Mutations in a nanobody modelled against choline-phosphate cytidylyltransferase

The target was choline-phosphate cytidylyltransferase from Ecdysozoa.

Target sequence: MSTEHRKRIIKTSTDPDNEVFRKTRNIDNTSSSRCSKAERYGTVESPNRLALIKPAPYSDDPEVIAQRACIDYSQKITLEMARSGKAGRPVRVFADGVYDLFHYGHANQLLQAKCAFPNVYLIVGVCGDAETLKYKGRTVTSENERYEGVRHCRYVDEVYRNAPWFCTVEFLKNLKVFVL

Starting nanobody, numbered sequentially along the chain: QVQLVESGGGLVQAGGSLRLSCAASGNLGNFYAVGWYRQTPGSQRELVATIIMHRDDDAGNTNYVDSVKGRFTISGDNAKNTVYLQMSSLKPEDTAVYYCNLQRRGSSGIGTYSYWGQGTQVTVSS

A model of the two together, with the target as the first chain:
């Protein structure tokens, strides 16, 4: 019963080259698409049926890459802004694990991460088979089964496949995760 | 739970040497990682070196950024729960606050605990 719970350390980063698309000069301002600011934040209709039937996408899916590129990461979120819900964008939070045989304990820990602030976008890193074998041991389920299990948890907004066992601040900044 | 105490910083002339220490207390688990980062005013923390430690083996898997390769050495001593950064051939551009970061994974592989020291100043005069 007594599992080493885990508290996810909230990490943030700054993206110093926050030019995700060319908009300088008027190179591209014809009917070209601008970054959508809140396509899936649930402010339009609740619940959104498409959100209810599609599991969380992967970090390397083209639409996820495009959405992340649109975030103005130079606009830093302070801890006070994150806690008050007044950050102007969801607070990106990273949680990670092996998630073998996904169960209610995993879901409760992800709920805690999702509820760290009033408006969270939860990215979950799932370790692959190779590093898990190296640092911990064999799993019962394959990495692909573990990715699928996690992406079907309702609290999860995005899954990072084959997450590093130890991550650097730069890794978190590349995902535009909230870092203090 | 885990506390880190950095020491060994100070003022040194260019070409000189310093050894930083990061002493850890608490339960570190079987595998843990320690990274040294540095930061100058107005910039972000940058990684300097990492070591992945196993509790039963002081030989660790090390990695360095290009700007310090051949001048800095990271090492560990499990008997003292301490990781060192030996800095040699110091340059004025190595002047920064140096921080150690320790990461361990929770039991059953869920979550990563990350701890930071308070930092130690290194100043290299020309």
């Amino acid at each position: 019963m007594s599992t080493e719970h885990r508290k996810r350390i909230i990490k943030t980063s700054t993206d110093p080259d926050n030019e995700v698309f060319r908009k300088t000069r008027n190179i591209d301002n014809t009917s070209s698409s601008r970054c959508s600011k809140a396509e899936r934040y649930g402010t339009v209709e609740s619940p959104n049926r498409l959100a209810l039937i599609k599991p969380a996408p992967y970090s390397d899916d083209p639409e996820v890459i495009a959405q992340r590129a649109c975030i103005d990461y130079s606009q830093k979120i302070t801890l006070e802004m994150a806690r008050s819900g007044k950050a102007g964008r969801p607070v990106r939070v990273f949680a990670d694990g092996v998630y073998d045989l996904f169960h209610y304990g995993h879901a409760n820990q992800l709920l805690q991460a999702k509820c760290a602030f009033p408006n969270v976008y939860l990215i979950v890193g799932v370790c692959g088979d190779a590093e898990t074998l190296k640092y911990k041991g064999r799993t019962v389920t394959s990495e692909n089964e573990r990715y699928e299990g996690v992406r079907h948890c309702r609290y999860v907004d995005e899954v990072y496949r084959n997450a590093p066992w130890f991550c650097t601040v730069e890794f978190l900044k590349n995902l535009k995760v909230f870092v203090l | 739970q885990v506390q880190l105490v950095e020491s060994g910083g100070g003022l040194v002339q260019a070409g000189g040497s310093l050894r930083l220490s990061c002493a850890a207390s608490g339960n570190l688990g079987n595998f843990y990682a320690v990274g040294w980062y540095r930061q100058t005013p107005g910039s972000q923390r940058e990684l300097v070196a990492t070591i992945i430690m196993h509790r039963d083996d002081d030989a660790g898997n090390t990695n360095y950024v290009d700007s310090v390769k051949g001048r800095f050495t990271i090492s560990g001593d499990n008997a003292k729960n301490t990781v060192y950064l030996q800095m040699s051939s110091l340059k004025p551009e190595d002047t920064a606050v140096y921080y150690c970061n320790l990461q361990r994974r929770g039991s059953s592989g869920i979550g990563t605990y990350s701890y930071w020291g308070q930092g130690t100043q290194v100043t290299v005069s020309s």

All structures and binding effects described here were computed, not measured.

The first candidate carried F31I in CDR1, where the binder's phenylalanine packed against Y135 on a target helix. It came out far behind the starting design in the prediction. No reliable pose was found, which suggested that a branched aliphatic side chain could not replace a flat ring against the tyrosine.

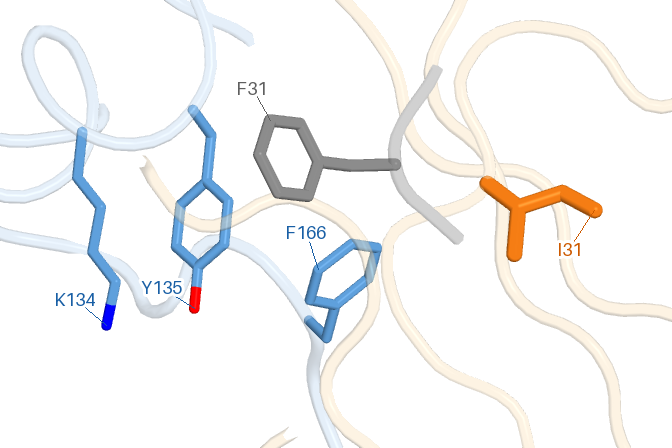
F31I is overlaid on the earlier pose near target K134, Y135 and F166, with the old side chain gray, the new one orange and target residues blue. Only one of the repeated predictions is pictured each time, with dashes for its possible hydrogen bonds; the text goes by what most predictions agree on, which may be fewer bonds.

R105Y and I110F were introduced together in CDR3. The binder's R105 formed a salt bridge with target D96, packed on target W165 and hydrogen-bonded to its backbone, while I110 lay against target Y99 and H106. The calculation strongly disfavored the pair, and the complex could not be modelled with confidence. Lost charge pairing or added bulk might have been responsible, but the effects were not separable.

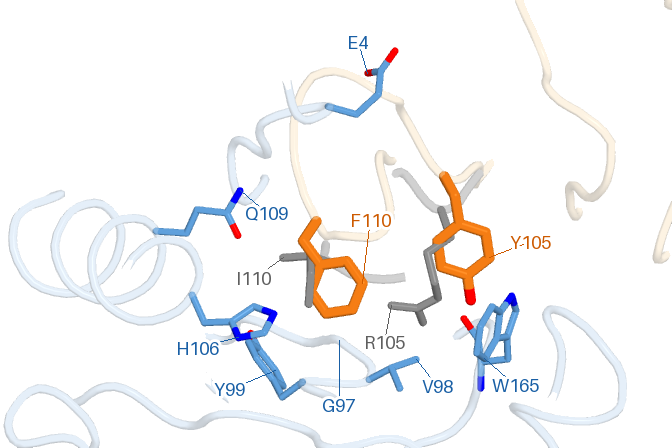
R105Y and I110F are overlaid on the earlier pose near target Y99, H106 and W165.

F31D exchanged the CDR1 ring that met target Y135 for aspartate. This candidate underperformed badly in silico and gave no dependable pose. A short, charged side chain offers little packing surface and is costly to bury, so it probably suited this aromatic patch poorly.

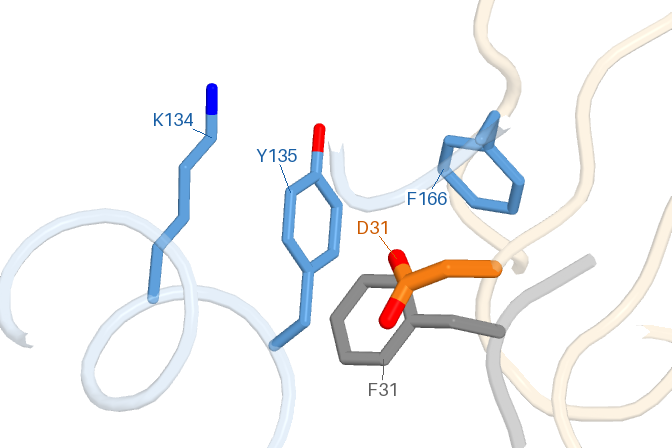
F31D is shown with target K134, Y135 and F166.

In I110H, histidine replaced the CDR3 isoleucine that rested on target Y99 and H106. The candidate came out behind in the prediction. In a shifted pose, the histidine packed on target G97 and V98 and hydrogen-bonded to the backbone of V98 and Y99, while the binder's G109 lost its backbone bond to V98. The new polar contacts apparently did not repay the loss of that bond and of the original packing.

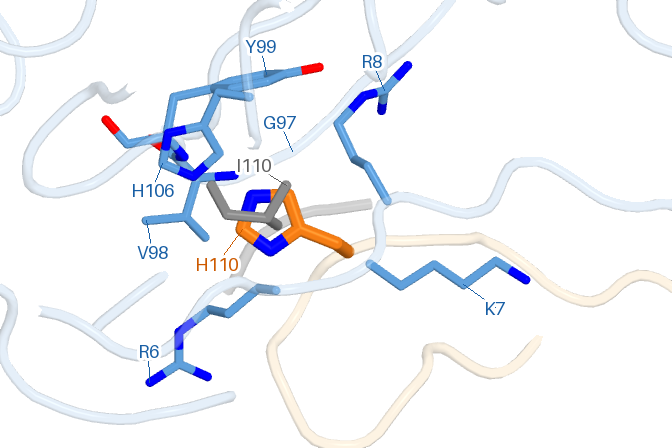
I110H is shown with target G97, V98, Y99 and H106.

The next candidate combined T112I and S114I in CDR3. The binder's T112 hydrogen-bonded to target D96 through both backbone and side chain, whereas S114 had no persistent partner. It was disfavored by a wide margin in the calculation, with no trustworthy pose. Removal of the threonine hydroxyl was a plausible cause, although the pair alone could not establish this.

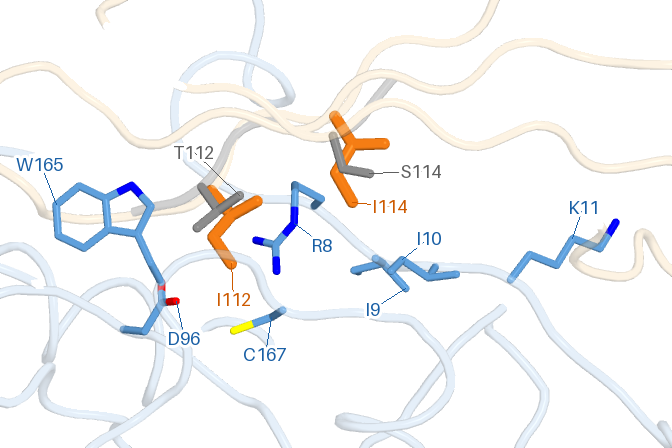
T112I and S114I are shown with target residues including D96, W165 and C167.

T112I was then tested alone, again altering a CDR3 partner of target D96. It too underperformed heavily in silico and lacked a credible pose, so this mutation was damaging even without S114I. Isoleucine keeps the branched shape of threonine but lacks its hydroxyl, which pointed to a need for a hydrogen-bond donor beside the carboxylate.

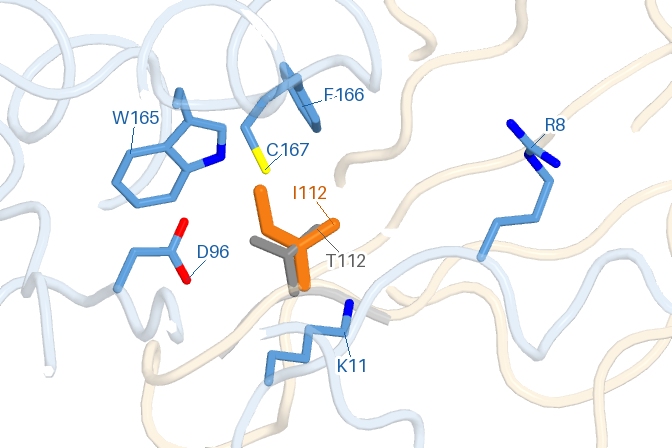
T112I is shown with target D96, W165, F166 and C167.

I110Y and G111H changed adjacent CDR3 residues: the isoleucine that contacted target Y99 and H106, and a glycine bonded backbone to backbone with target D96. The prediction put this candidate far behind, and its placement was uncertain. The rings may have crowded a closely fitted loop, though neither could be blamed individually.

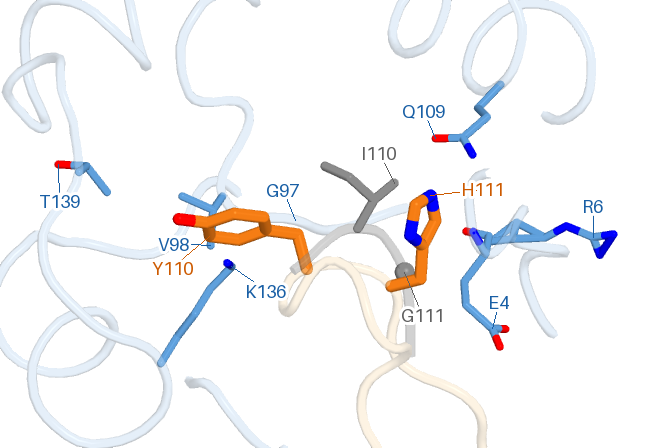
I110Y and G111H are overlaid on the earlier pose near target G97, V98 and Q109.

G109L added a side chain to the CDR3 glycine whose backbone hydrogen-bonded to that of target V98. It was strongly disfavored by the calculation. With no reliable pose to inspect, the reason remained tentative, but a bulky nonpolar group may have obstructed the approach of the two backbones.

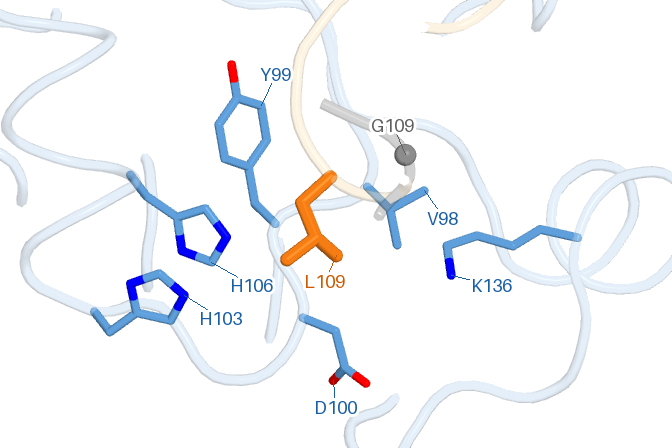
G109L is overlaid on the earlier pose near target V98, Y99 and K136.

G111D placed aspartate at the CDR3 position that paired with the backbone of D96, on a target strand. The candidate fell far behind in the prediction and yielded no convincing complex. Repulsion from D96 was possible, but any side chain might have been hard to fit where glycine had been.

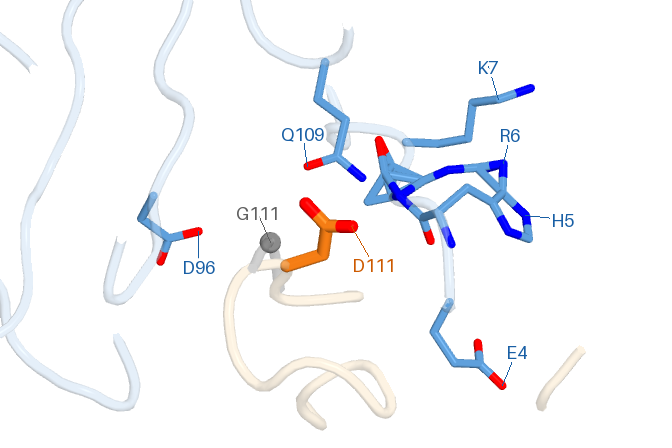
G111D is overlaid on the earlier pose near target D96 and Q109.

F31Y added a hydroxyl to the CDR1 phenylalanine that packed on target Y135. It outperformed the starting design in silico and became the incumbent, the design on which further mutations were made. The tyrosine still packed on Y135, and in the shifted pose the binder's Q103 gained packing against target F166. Alongside F31I and F31D, this suggested that position 31 needed an aromatic ring. No contact explained the benefit of the hydroxyl itself.

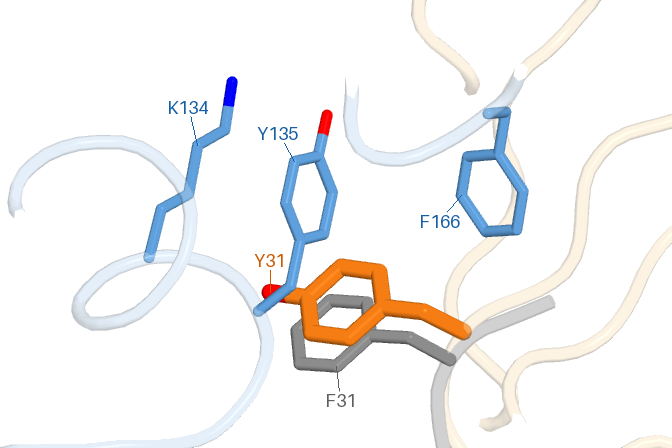
F31Y is shown with target K134, Y135 and F166.

R105K substituted lysine for the CDR3 arginine that engaged target D96 and W165. The calculation favored it by a large margin, and it joined F31Y in the incumbent. Although the pose moved, lysine preserved the salt bridge to D96, the packing on W165 and the hydrogen bond to the W165 backbone. Its smaller charged group may have fitted the site more easily, but the unchanged contacts did not account for so large a gain.

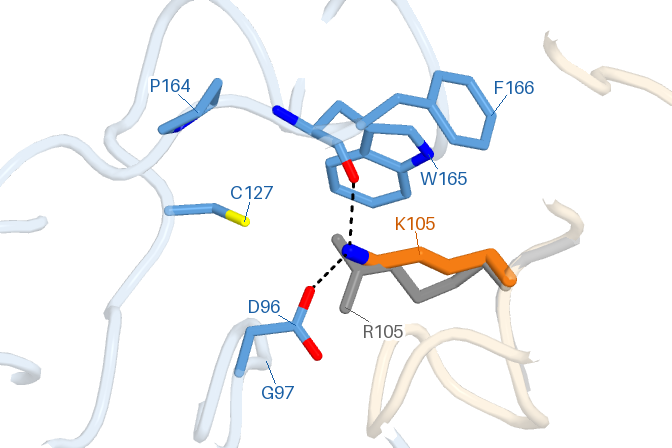
R105K is shown with target D96, C127, W165 and F166.

G109L was tried again on the updated incumbent, where the CDR3 glycine still bonded to the backbone of target V98. Once more it came out far behind in the prediction, without a dependable pose. The poor tolerance of leucine thus persisted after the changes at binder positions 31 and 105.

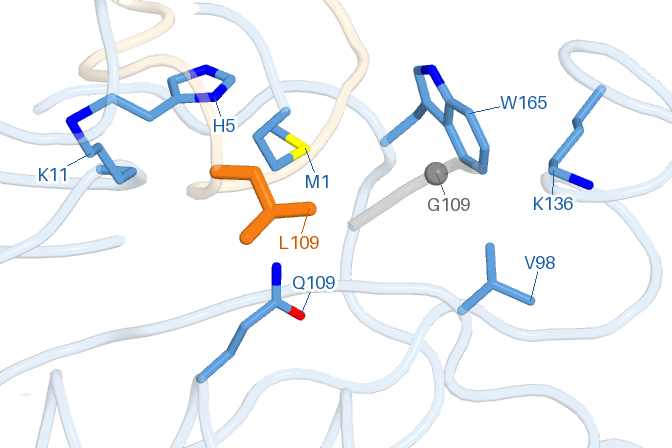
G109L is overlaid on the earlier pose near target V98, K136 and W165.

G109D gave the same glycine, the backbone partner of target V98, an acidic side chain. It underperformed the incumbent in silico. The aspartate kept the V98 bond, packed on target K136 and W165, and formed a salt bridge with K136. However, the pose shifted, and the binder's I110 traded its packing on target G97 and Y99 for contact with target Q109. Displacing this neighbor seemed to cost more than the salt bridge supplied.

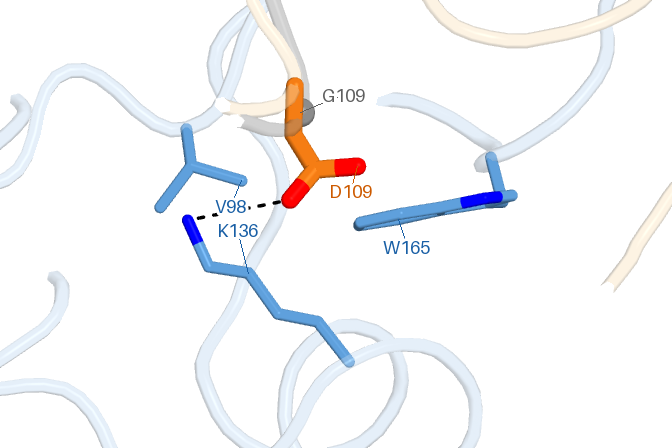
G109D is shown with target V98, K136 and W165.

G111F put an aromatic ring on the CDR3 glycine that hydrogen-bonded to the backbone of target D96. The calculation heavily disfavored it and settled on no reliable pose. Since acidic and nonpolar replacements had both fared badly, a need for glycine's small size or backbone flexibility was a likelier explanation than charge.

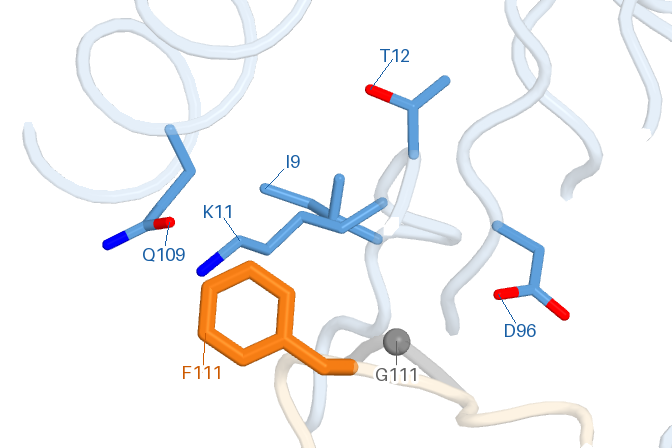
G111F is shown with target residues including K11, D96 and Q109.

K105Y replaced the CDR3 lysine that paired with target D96 and lay against target W165. This candidate underperformed by a wide margin in silico and could not be placed confidently. Tyrosine can pack on tryptophan but cannot form the salt bridge, so a flexible, positively charged side chain appeared important here. The mutation also showed that tyrosine at position 105 was harmful without I110F.

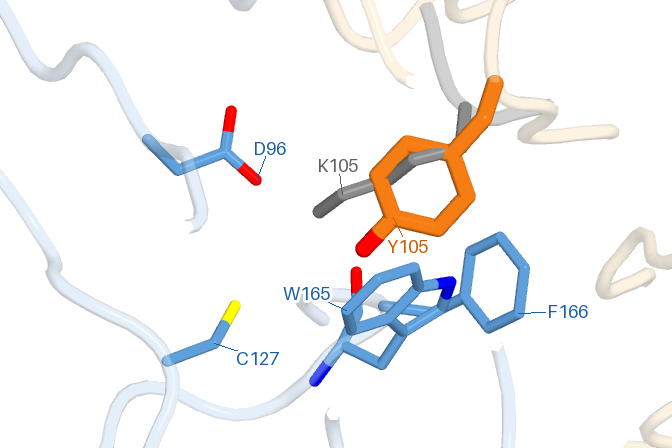
K105Y is overlaid on the earlier pose near target D96, W165 and F166.

Y32E altered a CDR1 tyrosine that only grazed target F166. The prediction left it far behind the incumbent. The pose shifted, and the glutamate found no lasting target contact. So small a change in contacts did not explain the loss, though the tyrosine may have supported the shape of CDR1.

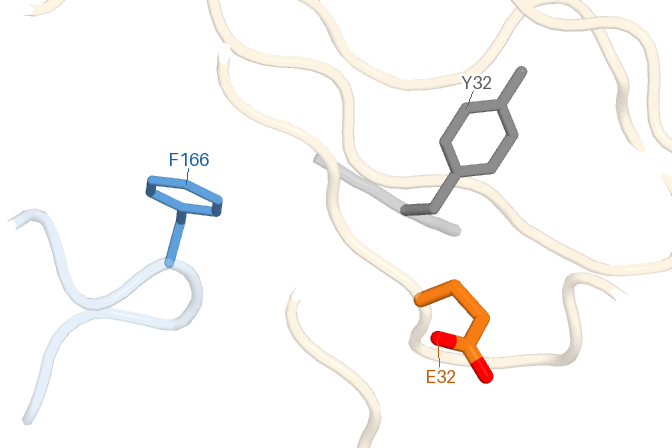
Y32E is shown with target F166.

Y115L changed a CDR3 tyrosine that made marginal contact with target D17. It came out about level in the prediction, and the incumbent was retained. The leucine had no stable partner on the target. As the pose shifted, the binder's Q44 gained packing on target K173 and its R45 backbone hydrogen-bonded to that lysine, while its I110 lost contact with target G97. These changes may have offset one another, and the ring at position 115 seemed dispensable.

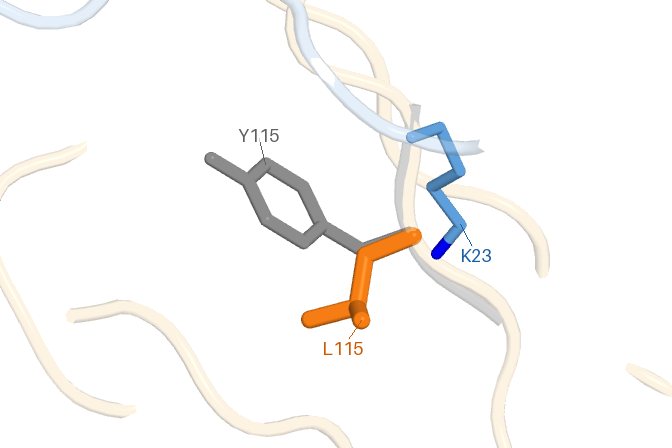
Y115L is shown near target K23, with the old binder overlaid on the new pose.

A33Y in CDR1 was combined with S108D in CDR3. The binder's A33 packed on target F166, while S108 only brushed target V98 and K136. The pair was favored by the calculation, and both mutations entered the incumbent. The new tyrosine still packed on F166, and the aspartate made only slight contact with K136. A broader aromatic surface or attraction to the lysine could have helped, but neither mutation was tested alone.

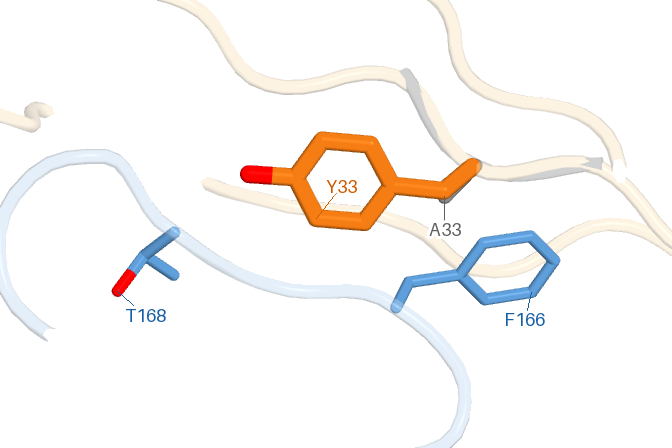
A33Y is shown with target F166 and T168.

The best design overall carried F31Y, A33Y, R105K and S108D. It came out far ahead of the starting nanobody in the prediction, with a confidently modelled interface.

Final sequence: QVQLVESGGGLVQAGGSLRLSCAASGNLGNYYYVGWYRQTPGSQRELVATIIMHRDDDAGNTNYVDSVKGRFTISGDNAKNTVYLQMSSLKPEDTAVYYCNLQRKGSDGIGTYSYWGQGTQVTVSS

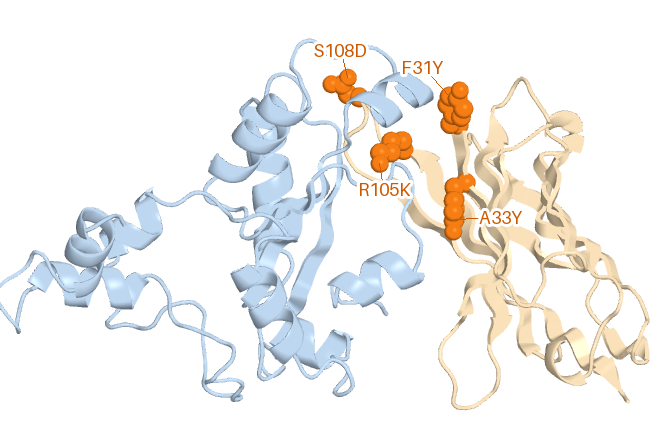
The whole final complex is shown with the target pale blue, the binder pale orange and the side chains that differ from the start as orange spheres.

Taken together, the predictions favored aromatic and hydrophobic packing against target Y135 and F166, supplied by the binder's Y31, Y33 and I52. Position 31 did best with tyrosine and poorly with isoleucine or aspartate, while Y33 was supported only in combination with D108. Around target D96, they favored a positive charge at binder position 105, preferably lysine, which also lay against target W165, and a hydroxyl at position 112. Glycines at binder positions 109 and 111 paired with the backbones of target V98 and D96, and the isoleucine between them packed on target Y99 and H106.

The rest of the modelled interface was never varied. The binder's Q103 packed on target F166 and bonded to the backbone of target C167, framework Y37 and W116 covered target V169, and framework Q44 hydrogen-bonded to target K173.

The predictions argued against adding side chains to either glycine, placing histidine at binder position 110, removing the charge or hydroxyl that met target D96, or replacing the binder's Y32 with glutamate. New hydrogen bonds or salt bridges brought no predicted advantage when they disturbed the existing fit of CDR3.